Single and paired changes to an antibody Fv against ferrous iron transport protein A

The target is ferrous iron transport protein A from Verrucomicrobiales: MPPALADHRDSGNAMTLNQVKAGCDVQIRVLSGPSCDRLRDLGFCEELRIRKISDGRNLICSICGTRMAISRELADQVFVCPVG

The starting Fv, numbered sequentially along each chain: VH: EVKLHQSGAELVNPGASVKISCKAPGYTLTDVIIEWVKQRPGHGLEWIGEIDPGSGDINYNEKFKDKATFTADTSSNTAYMQLSSLTSDDSAVYYCAKDSVLYWGQGTTVTVSS VL: DIELTQSPSSMYASLGERVTITCKASQDIYKHLNWFQQKPGKSPKTLIYHANLLEDGVPSRFSGSGSGQDYSLIISSLEFEDMGIYYCLQDYGDAYTFGGGTKLELK

Backbone model:
């Protein structure tokens, strides 16, 4: 089946990192919000693949092989698509 | 369905302490944030707090700060909650949960005898 | 702490009826709201997370909506197995808090 069918439901409509289930691999589509400079300093950038590990008061993810905890507010500024 | 496994029911004397265990089979405990929740009939559900065994960070609900103590033993893959100075108000079902309280253990009933 | 006001506290409904339960937060929680169902003697079961995302294995008759301070759980067509107590939870604040619950009983 052509990949276009997988994209037809509002193809630019990515989820935030908070909306993704723990254990999923995702790809960053856009960083949007007041803390984007901080997110880039932490190593978040467009098209990077990351894994969401767990949720709590902080969100735990793996980025470039490094385990990182970020606030739920920062995670709301990271827009991703599931990989796969 | 993800299952957390808790220790069994406890009948304890007033003024004593109790320690409830929570195991996360199939997970490495340092990859899990464990939440604790209290449920009494007529009082609904109350979040007690959370522990991140990977970082050692602990966050208590201020209401429970002098009542509950969280620990984790990564070698046994087990999180613990100790309740101290028990009174009848501590009689409840206690749950552990993970992933911002999305997945719940089966609960541990604590009964404080008079 | 962020208060969640859940309404109604109890209700009766008929099989096949559309049921709506509401949860109002004392401040904006940016869709950080989960819905749970609890049956007697059982632990709570997640239905909806992040305001409108359906948990795996939950029937599609359940849905969630809302933003800001105002959130709803909707059962499009009530079934007998849906009897129980429903809770909302916010996981945005420094302390997580639950709504007071809604007991759903068959009419």
């Amino acid at each position: 089946m052509p990949p276009a069918l997988a994209d037809h439901r509002d193809s630019g409509n990515a989820m935030t990192l908070n909306q993704v289930k723990a254990g999923c691999d995702v790809q960053i589509r856009v960083l949007s919000g007041p803390s984007c400079d901080r997110l880039r300093d932490l190593g978040f950038c467009e098209e990077l693949r990351i894994r969401k590990i767990s949720d709590g008061r902080n969100l735990i993810c793996s980025i470039c092989g490094t385990r990182m905890a970020i606030s739920r507010e920062l995670a709301d500024q990271v827009f991703v698509c599931p990989v796969g | 369905e993800v299952k957390l496994h808790q220790s069994g029911a406890e009948l304890v004397n007033p003024g004593a302490s109790v320690k409830i265990s929570c195991k996360a089979p199939g997970y490495t405990l340092t990859d899990v944030i464990i939440e604790w929740v209290k449920q009494r009939p007529g009082h609904g559900l109350e979040w007690i707090g959370e522990i991140d065994p990977g970082s050692g960070d602990i966050n208590y609900n201020e209401k429970f700060k002098d009542k509950a103590t969280f620990t984790a033993d990564t070698s046994s893959n087990t999180a613990y909650m100790q309740l101290s100075s028990l009174t009848s108000d501590d009689s409840a079902v206690y749950y552990c949960a993970k992933d911002s309280v999305l997945y719940w253990g089966q609960g541990t009933t604590v009964t404080v005898s008079s | 702490d962020i208060e969640l006001t859940q309404s109604p506290s109890s209700m009766y409904a008929s099989l096949g009826e559309r049921v709506t339960i509401t949860c109002k937060a004392s401040q904006d929680i940016y869709k950080h709201l989960n819905w749970f169902q609890q049956k007697p003697g059982k632990s709570p079961k997640t239905l909806i997370y992040h305001a409108n995302l359906l948990e795996d294995g939950v029937p599609s008759r359940f849905s969630g909506s809302g933003s800001g301070q105002d959130y709803s759980l909707i059962i499009s067509s009530l079934e007998f197995e849906d009897m129980g107590i429903y809770y909302c939870l916010q996981d945005y604040g420094d302390a997580y808090t639950f709504g007071g619950g809604t007991k759903l009983e068959l009419k």

All structures and binding outcomes here are computed predictions, with nothing measured.

1. VH Asn59Gln (CDR-H2) with VL Tyr96Phe (CDR-L3) is predicted to be advantageous. Asn59 packs against target Arg57 and hydrogen-bonds to it, while Gln59 here keeps only the packing. Phe96 gives up the tyrosine's hydrogen bonds to the backbone of target Gly56 and Arg57 but lies against both residues, and VH framework Trp47 now meets Arg57 too. Closer packing around this loop may outweigh the lost bonds, though neither change can be credited alone. Both carry forward in the new incumbent.

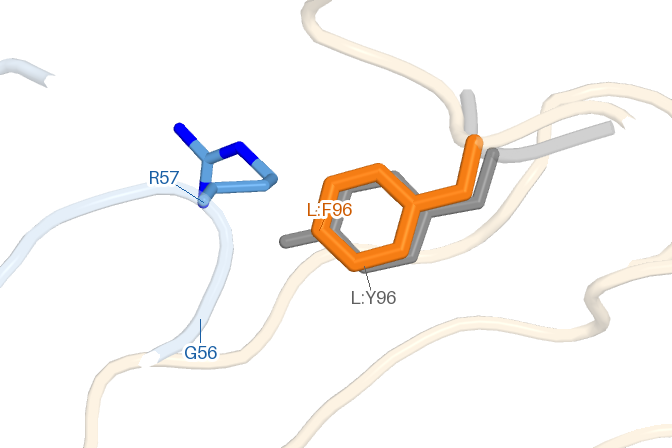
VL Tyr96Phe beside target Gly56 and Arg57, with the old side chain gray, the new one orange and target residues blue. These views use one predicted model apiece and draw its polar contacts as dashes; the text counts only contacts that most of the models share.

2. VH Gly54Lys, in CDR-H2, makes the modelled interaction much weaker. The glycine only grazes target Arg67. Lysine packs against that arginine and hydrogen-bonds to the backbone of target Gly65, but it also brings two positive charges together. Repulsion probably costs more than the new contacts return.

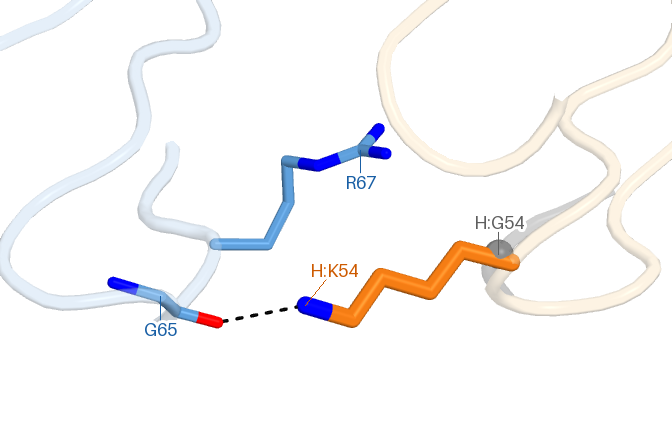
VH Gly54Lys near target Gly65 and Arg67, with the old binder laid onto the new pose.

3. With VH Glu35Arg (CDR-H1) and VH Asp99Pro (CDR-H3), the variant ranks far lower. Glu35 sits at the fringe of target Asp55 and Gly56, and Asp99 at the fringe of target Ala22, Ser54 and Asp55. The variant cannot be placed reliably, and such faint contacts do not explain the loss. A bulky charge reversal or a proline could each distort the binding loops.

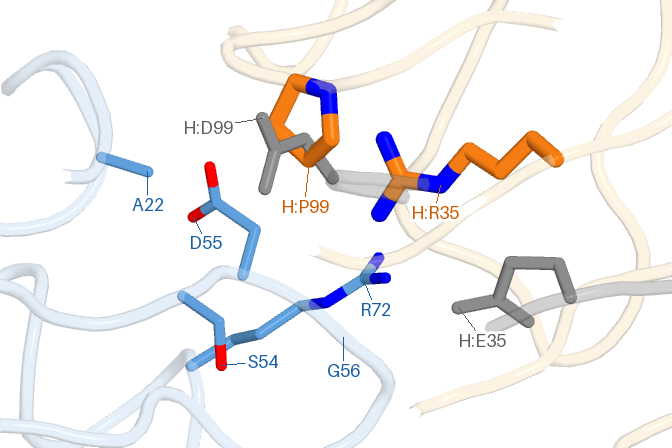
VH Asp99Pro and Glu35Arg with target Ala22, Ser54, Asp55, Gly56 and Arg72.

4. VH Asp31Asn (CDR-H1) with VH Asp99Tyr is predicted to be very damaging. In the incumbent, Asp31 rests on target Ile53, and in the starting design it also pairs with target Arg67. The variant has no dependable binding mode to inspect. It removes two negative charges and puts a large ring at position 99, and either change could be responsible.

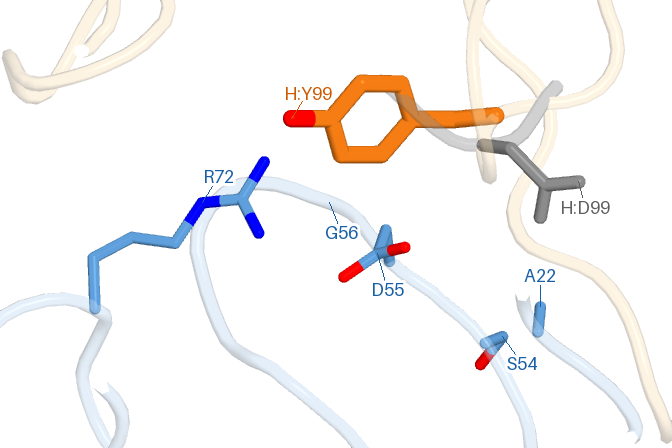
VH Asp99Tyr, laid onto the incumbent's pose, near target Ala22, Ser54, Asp55, Gly56 and Arg72.

5. After VL His32Ile (CDR-L1) and VL His50Asn (CDR-L2), computed binding goes down sharply. Ile32 still packs on target Asn18 and Arg72 but cannot make the histidine's hydrogen bond to target Asp76. Asn50 trades packing on target Asn18 and Gln19 for a hydrogen bond to the Asn18 backbone. Elsewhere, VH Ser100 gains packing on target Asp55, while VH Thr30 loses its backbone bond to target Arg67. The histidines may suit this polar patch because they offer both a flat surface and hydrogen bonding.

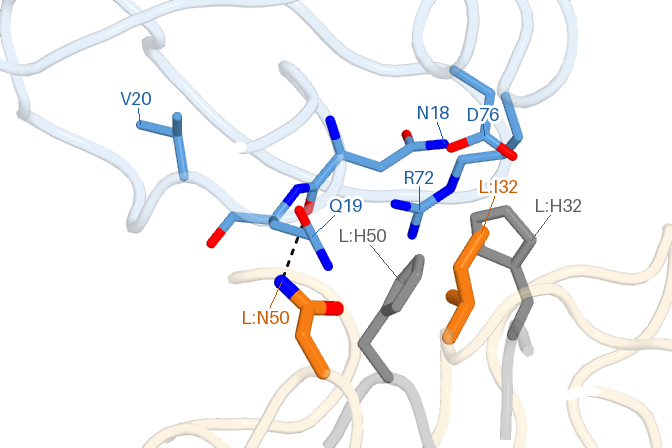
VL His50Asn and His32Ile with target Asn18, Gln19, Val20, Arg72 and Asp76.

6. VH Asp99Leu with VL Glu55Ala (CDR-L2) gives much weaker predicted binding. Glu55 forms a salt bridge with target Lys21, which alanine cannot do, and the modelled complex becomes uncertain. That loss is a plausible cause. However, proline, tyrosine and leucine at VH 99 have all appeared in low-ranking pairs, so the aspartate may matter despite its minimal contact.

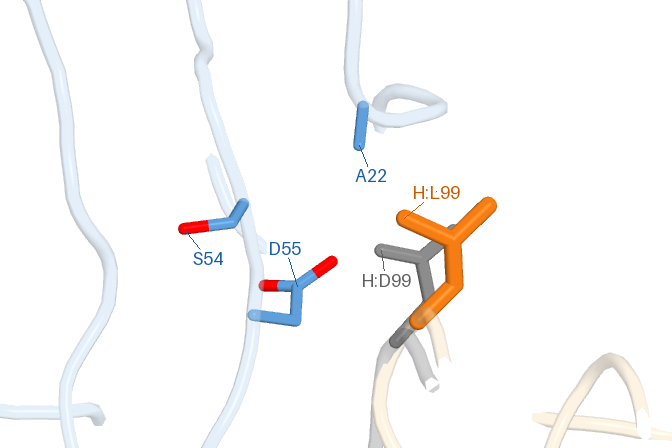
VH Asp99Leu, laid onto the incumbent's pose, near target Ala22, Ser54 and Asp55.

7. The pair VH Asp52Gly (CDR-H2) and VL Tyr30Glu (CDR-L1) ranks far below the incumbent. Asp52 makes a salt bridge with target Arg67, whereas Tyr30 only brushes target Asp76. No convincing placement emerges for the variant. Glycine removes the charge pair and glutamate could put one acid near another, so both changes are suspects.

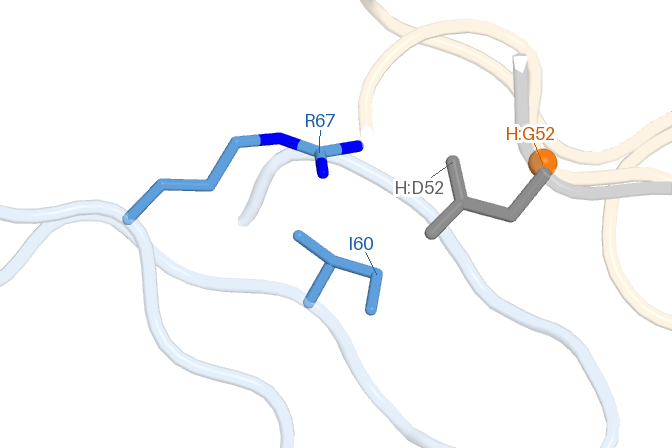
VH Asp52Gly, laid onto the incumbent's pose, with target Ile60 and Arg67.

8. VH Asp52Gly on its own is also predicted to be severely damaging. The model again cannot settle on a pose, so this change is enough for a large loss, and the effect of VL Tyr30Glu stays unknown. The salt bridge to target Arg67 looks like an anchor, although glycine may also loosen the loop.

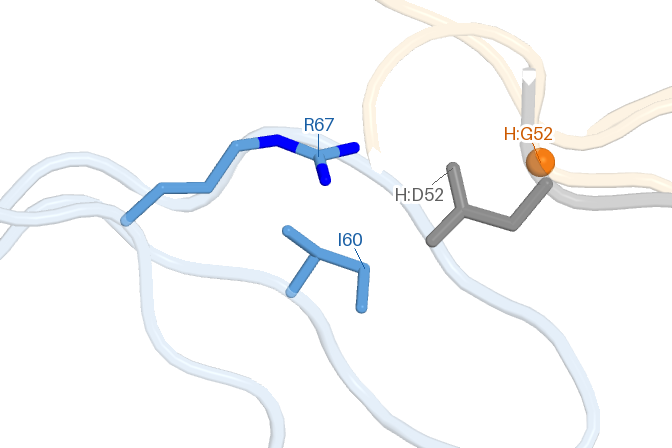
VH Asp52Gly alone, laid onto the incumbent's pose, beside target Ile60 and Arg67.

9. For VH Ser100Asn (CDR-H3) with VL Asp94Tyr (CDR-L3), the modelled interaction gets weaker. Ser100 hydrogen-bonds to target Arg72 and the target Gly56 backbone, and links main chain to main chain with target Asp55. Asn100 packs on Asp55 and Gly56 but retains only the Gly56 bond. Asp94 hardly reaches target Arg57 in this incumbent, while Tyr94 packs on it and bonds to it through its own backbone. VL Phe96 loses its contact with Gly56. The added packing apparently fails to make up for these losses, though the two changes are not separated.

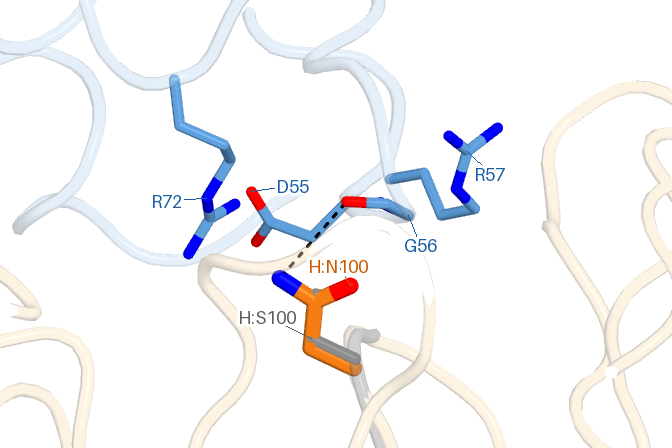
VH Ser100Asn with target Asp55, Gly56, Arg57 and Arg72.

10. VL Asp56Tyr, in CDR-L2, sends computed binding far down. Asp56 joins VL Glu55 in forming salt bridges with target Lys21, whereas the tyrosine finds no lasting contact with the target. Negative charge near this lysine seems more useful than an aromatic ring.

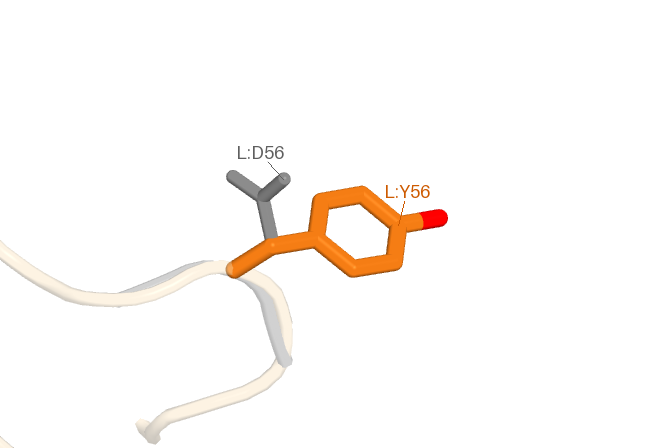
VL Asp56Tyr, with the old binder laid onto the new pose and no target residue close enough to draw.

11. With the framework change VL Tyr49Trp, predicted binding is stronger. Tyrosine packs only on target Lys21, while tryptophan extends across target Gln19, Val20 and Lys21. VL Asp91 also gains a backbone hydrogen bond to target Arg72. The broader ring probably helps by covering more of the loop while leaving VL Glu55 paired with the lysine. Trp49 joins VH Gln59 and VL Phe96 in the incumbent.

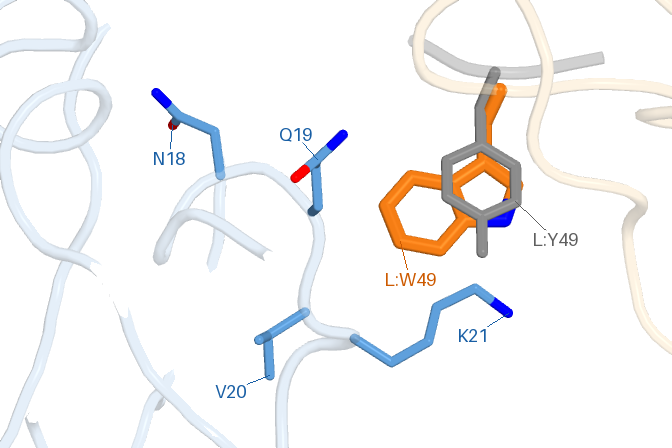
VL Tyr49Trp against target Asn18, Gln19, Val20 and Lys21.

12. VH Ser100Ala ranks much lower. The serine is hydrogen-bonded to target Asp55, Gly56 and Arg72, and with alanine the model finds no trustworthy arrangement. The two side chains differ only by a hydroxyl, which points to that group as an important part of this network.

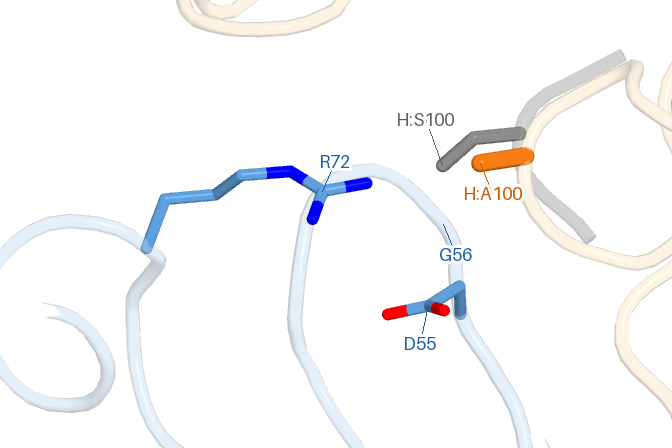
VH Ser100Ala, laid onto the incumbent's pose, with target Asp55, Gly56 and Arg72.

13. VL Glu55Arg is predicted to do great damage. It replaces the salt-bridge partner of target Lys21 with a like charge, and the binding mode is no longer well defined. Together with the earlier pair containing alanine, this suggests that the position needs an acid.

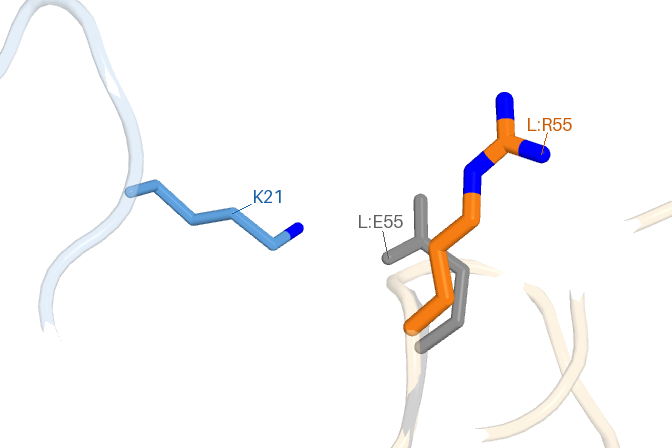
VL Glu55Arg, laid onto the incumbent's pose, beside target Lys21.

14. With VH Ser100Asp, the modelled interaction weakens greatly. Aspartate packs on target Ala22, Ser54 and Asp55, and hydrogen-bonds to Ser54 and to the backbone of Asp55 and Gly56. Yet it loses the serine's bond to target Arg72 and sets its negative charge close to that of Asp55. Comparing asparagine, alanine and aspartate, the site appears to want a small, neutral hydroxyl side chain.

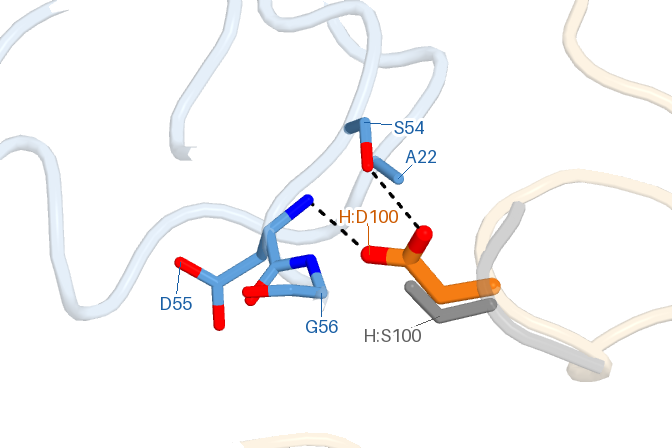
VH Ser100Asp near target Ala22, Ser54, Asp55 and Gly56, with the old binder laid onto the new pose.

15. VH Ser55Lys (CDR-H2) with VL Asp91Leu (CDR-L3) leaves predicted binding far weaker. Ser55 lies just within reach of target Arg67, and Asp91 holds target Arg72 through a salt bridge and a backbone hydrogen bond. The variant's pose is too uncertain to read. Lysine may repel Arg67 and leucine cannot pair with Arg72, so either could account for the drop.

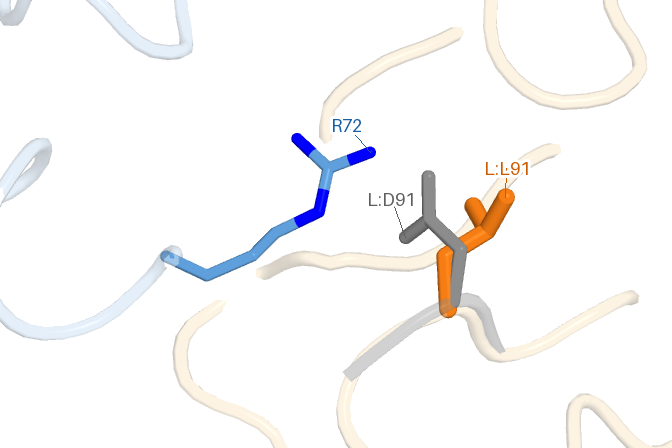
VL Asp91Leu, laid onto the incumbent's pose, beside target Arg72.

The best design overall is variant 11, carrying VH Asn59Gln, VL Tyr49Trp and VL Tyr96Phe. It ranks far higher than the start, and its predicted interface is moderately confident.

Its sequence is: VH: EVKLHQSGAELVNPGASVKISCKAPGYTLTDVIIEWVKQRPGHGLEWIGEIDPGSGDIQYNEKFKDKATFTADTSSNTAYMQLSSLTSDDSAVYYCAKDSVLYWGQGTTVTVSS VL: DIELTQSPSSMYASLGERVTITCKASQDIYKHLNWFQQKPGKSPKTLIWHANLLEDGVPSRFSGSGSGQDYSLIISSLEFEDMGIYYCLQDYGDAFTFGGGTKLELK

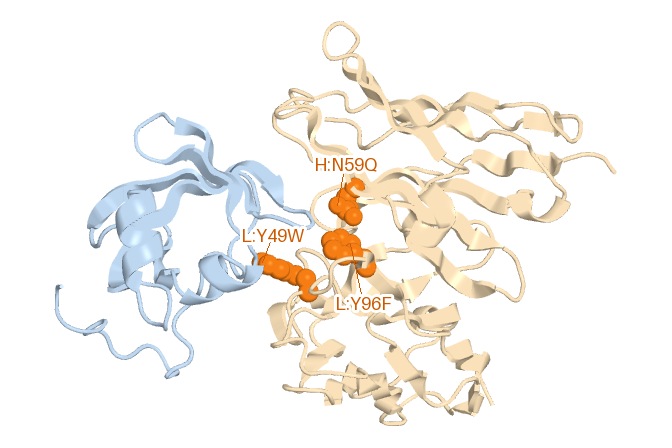
The whole final complex, with the target pale blue, the binder pale orange and the side chains that differ from the start as orange spheres.

The predictions favor a binder that meets this target's basic residues with acids: VH Asp52 for target Arg67, VL Glu55 for target Lys21 and, on less direct evidence, VL Asp91 for target Arg72. VL Asp56 is also worth keeping, although its salt bridge is not among the final contacts. At VH 100 they favor serine, bonded to target Asp55, Gly56 and Arg72.

Aromatic packing is favored on two target loops. VL Trp49 covers Gln19 to Lys21. VL Phe96 and VH Trp47 flank target Arg57, which in the final model also hydrogen-bonds to VH Glu50 and Gln59 and pairs with VL Asp94. VL His32, His50 and VH Asp99 are best retained, though they are tested only in pairs. The predictions disfavor positive charge near target Arg67 or Lys21, an acid at VH 100 beside target Asp55, and giving up a salt bridge for a neutral side chain.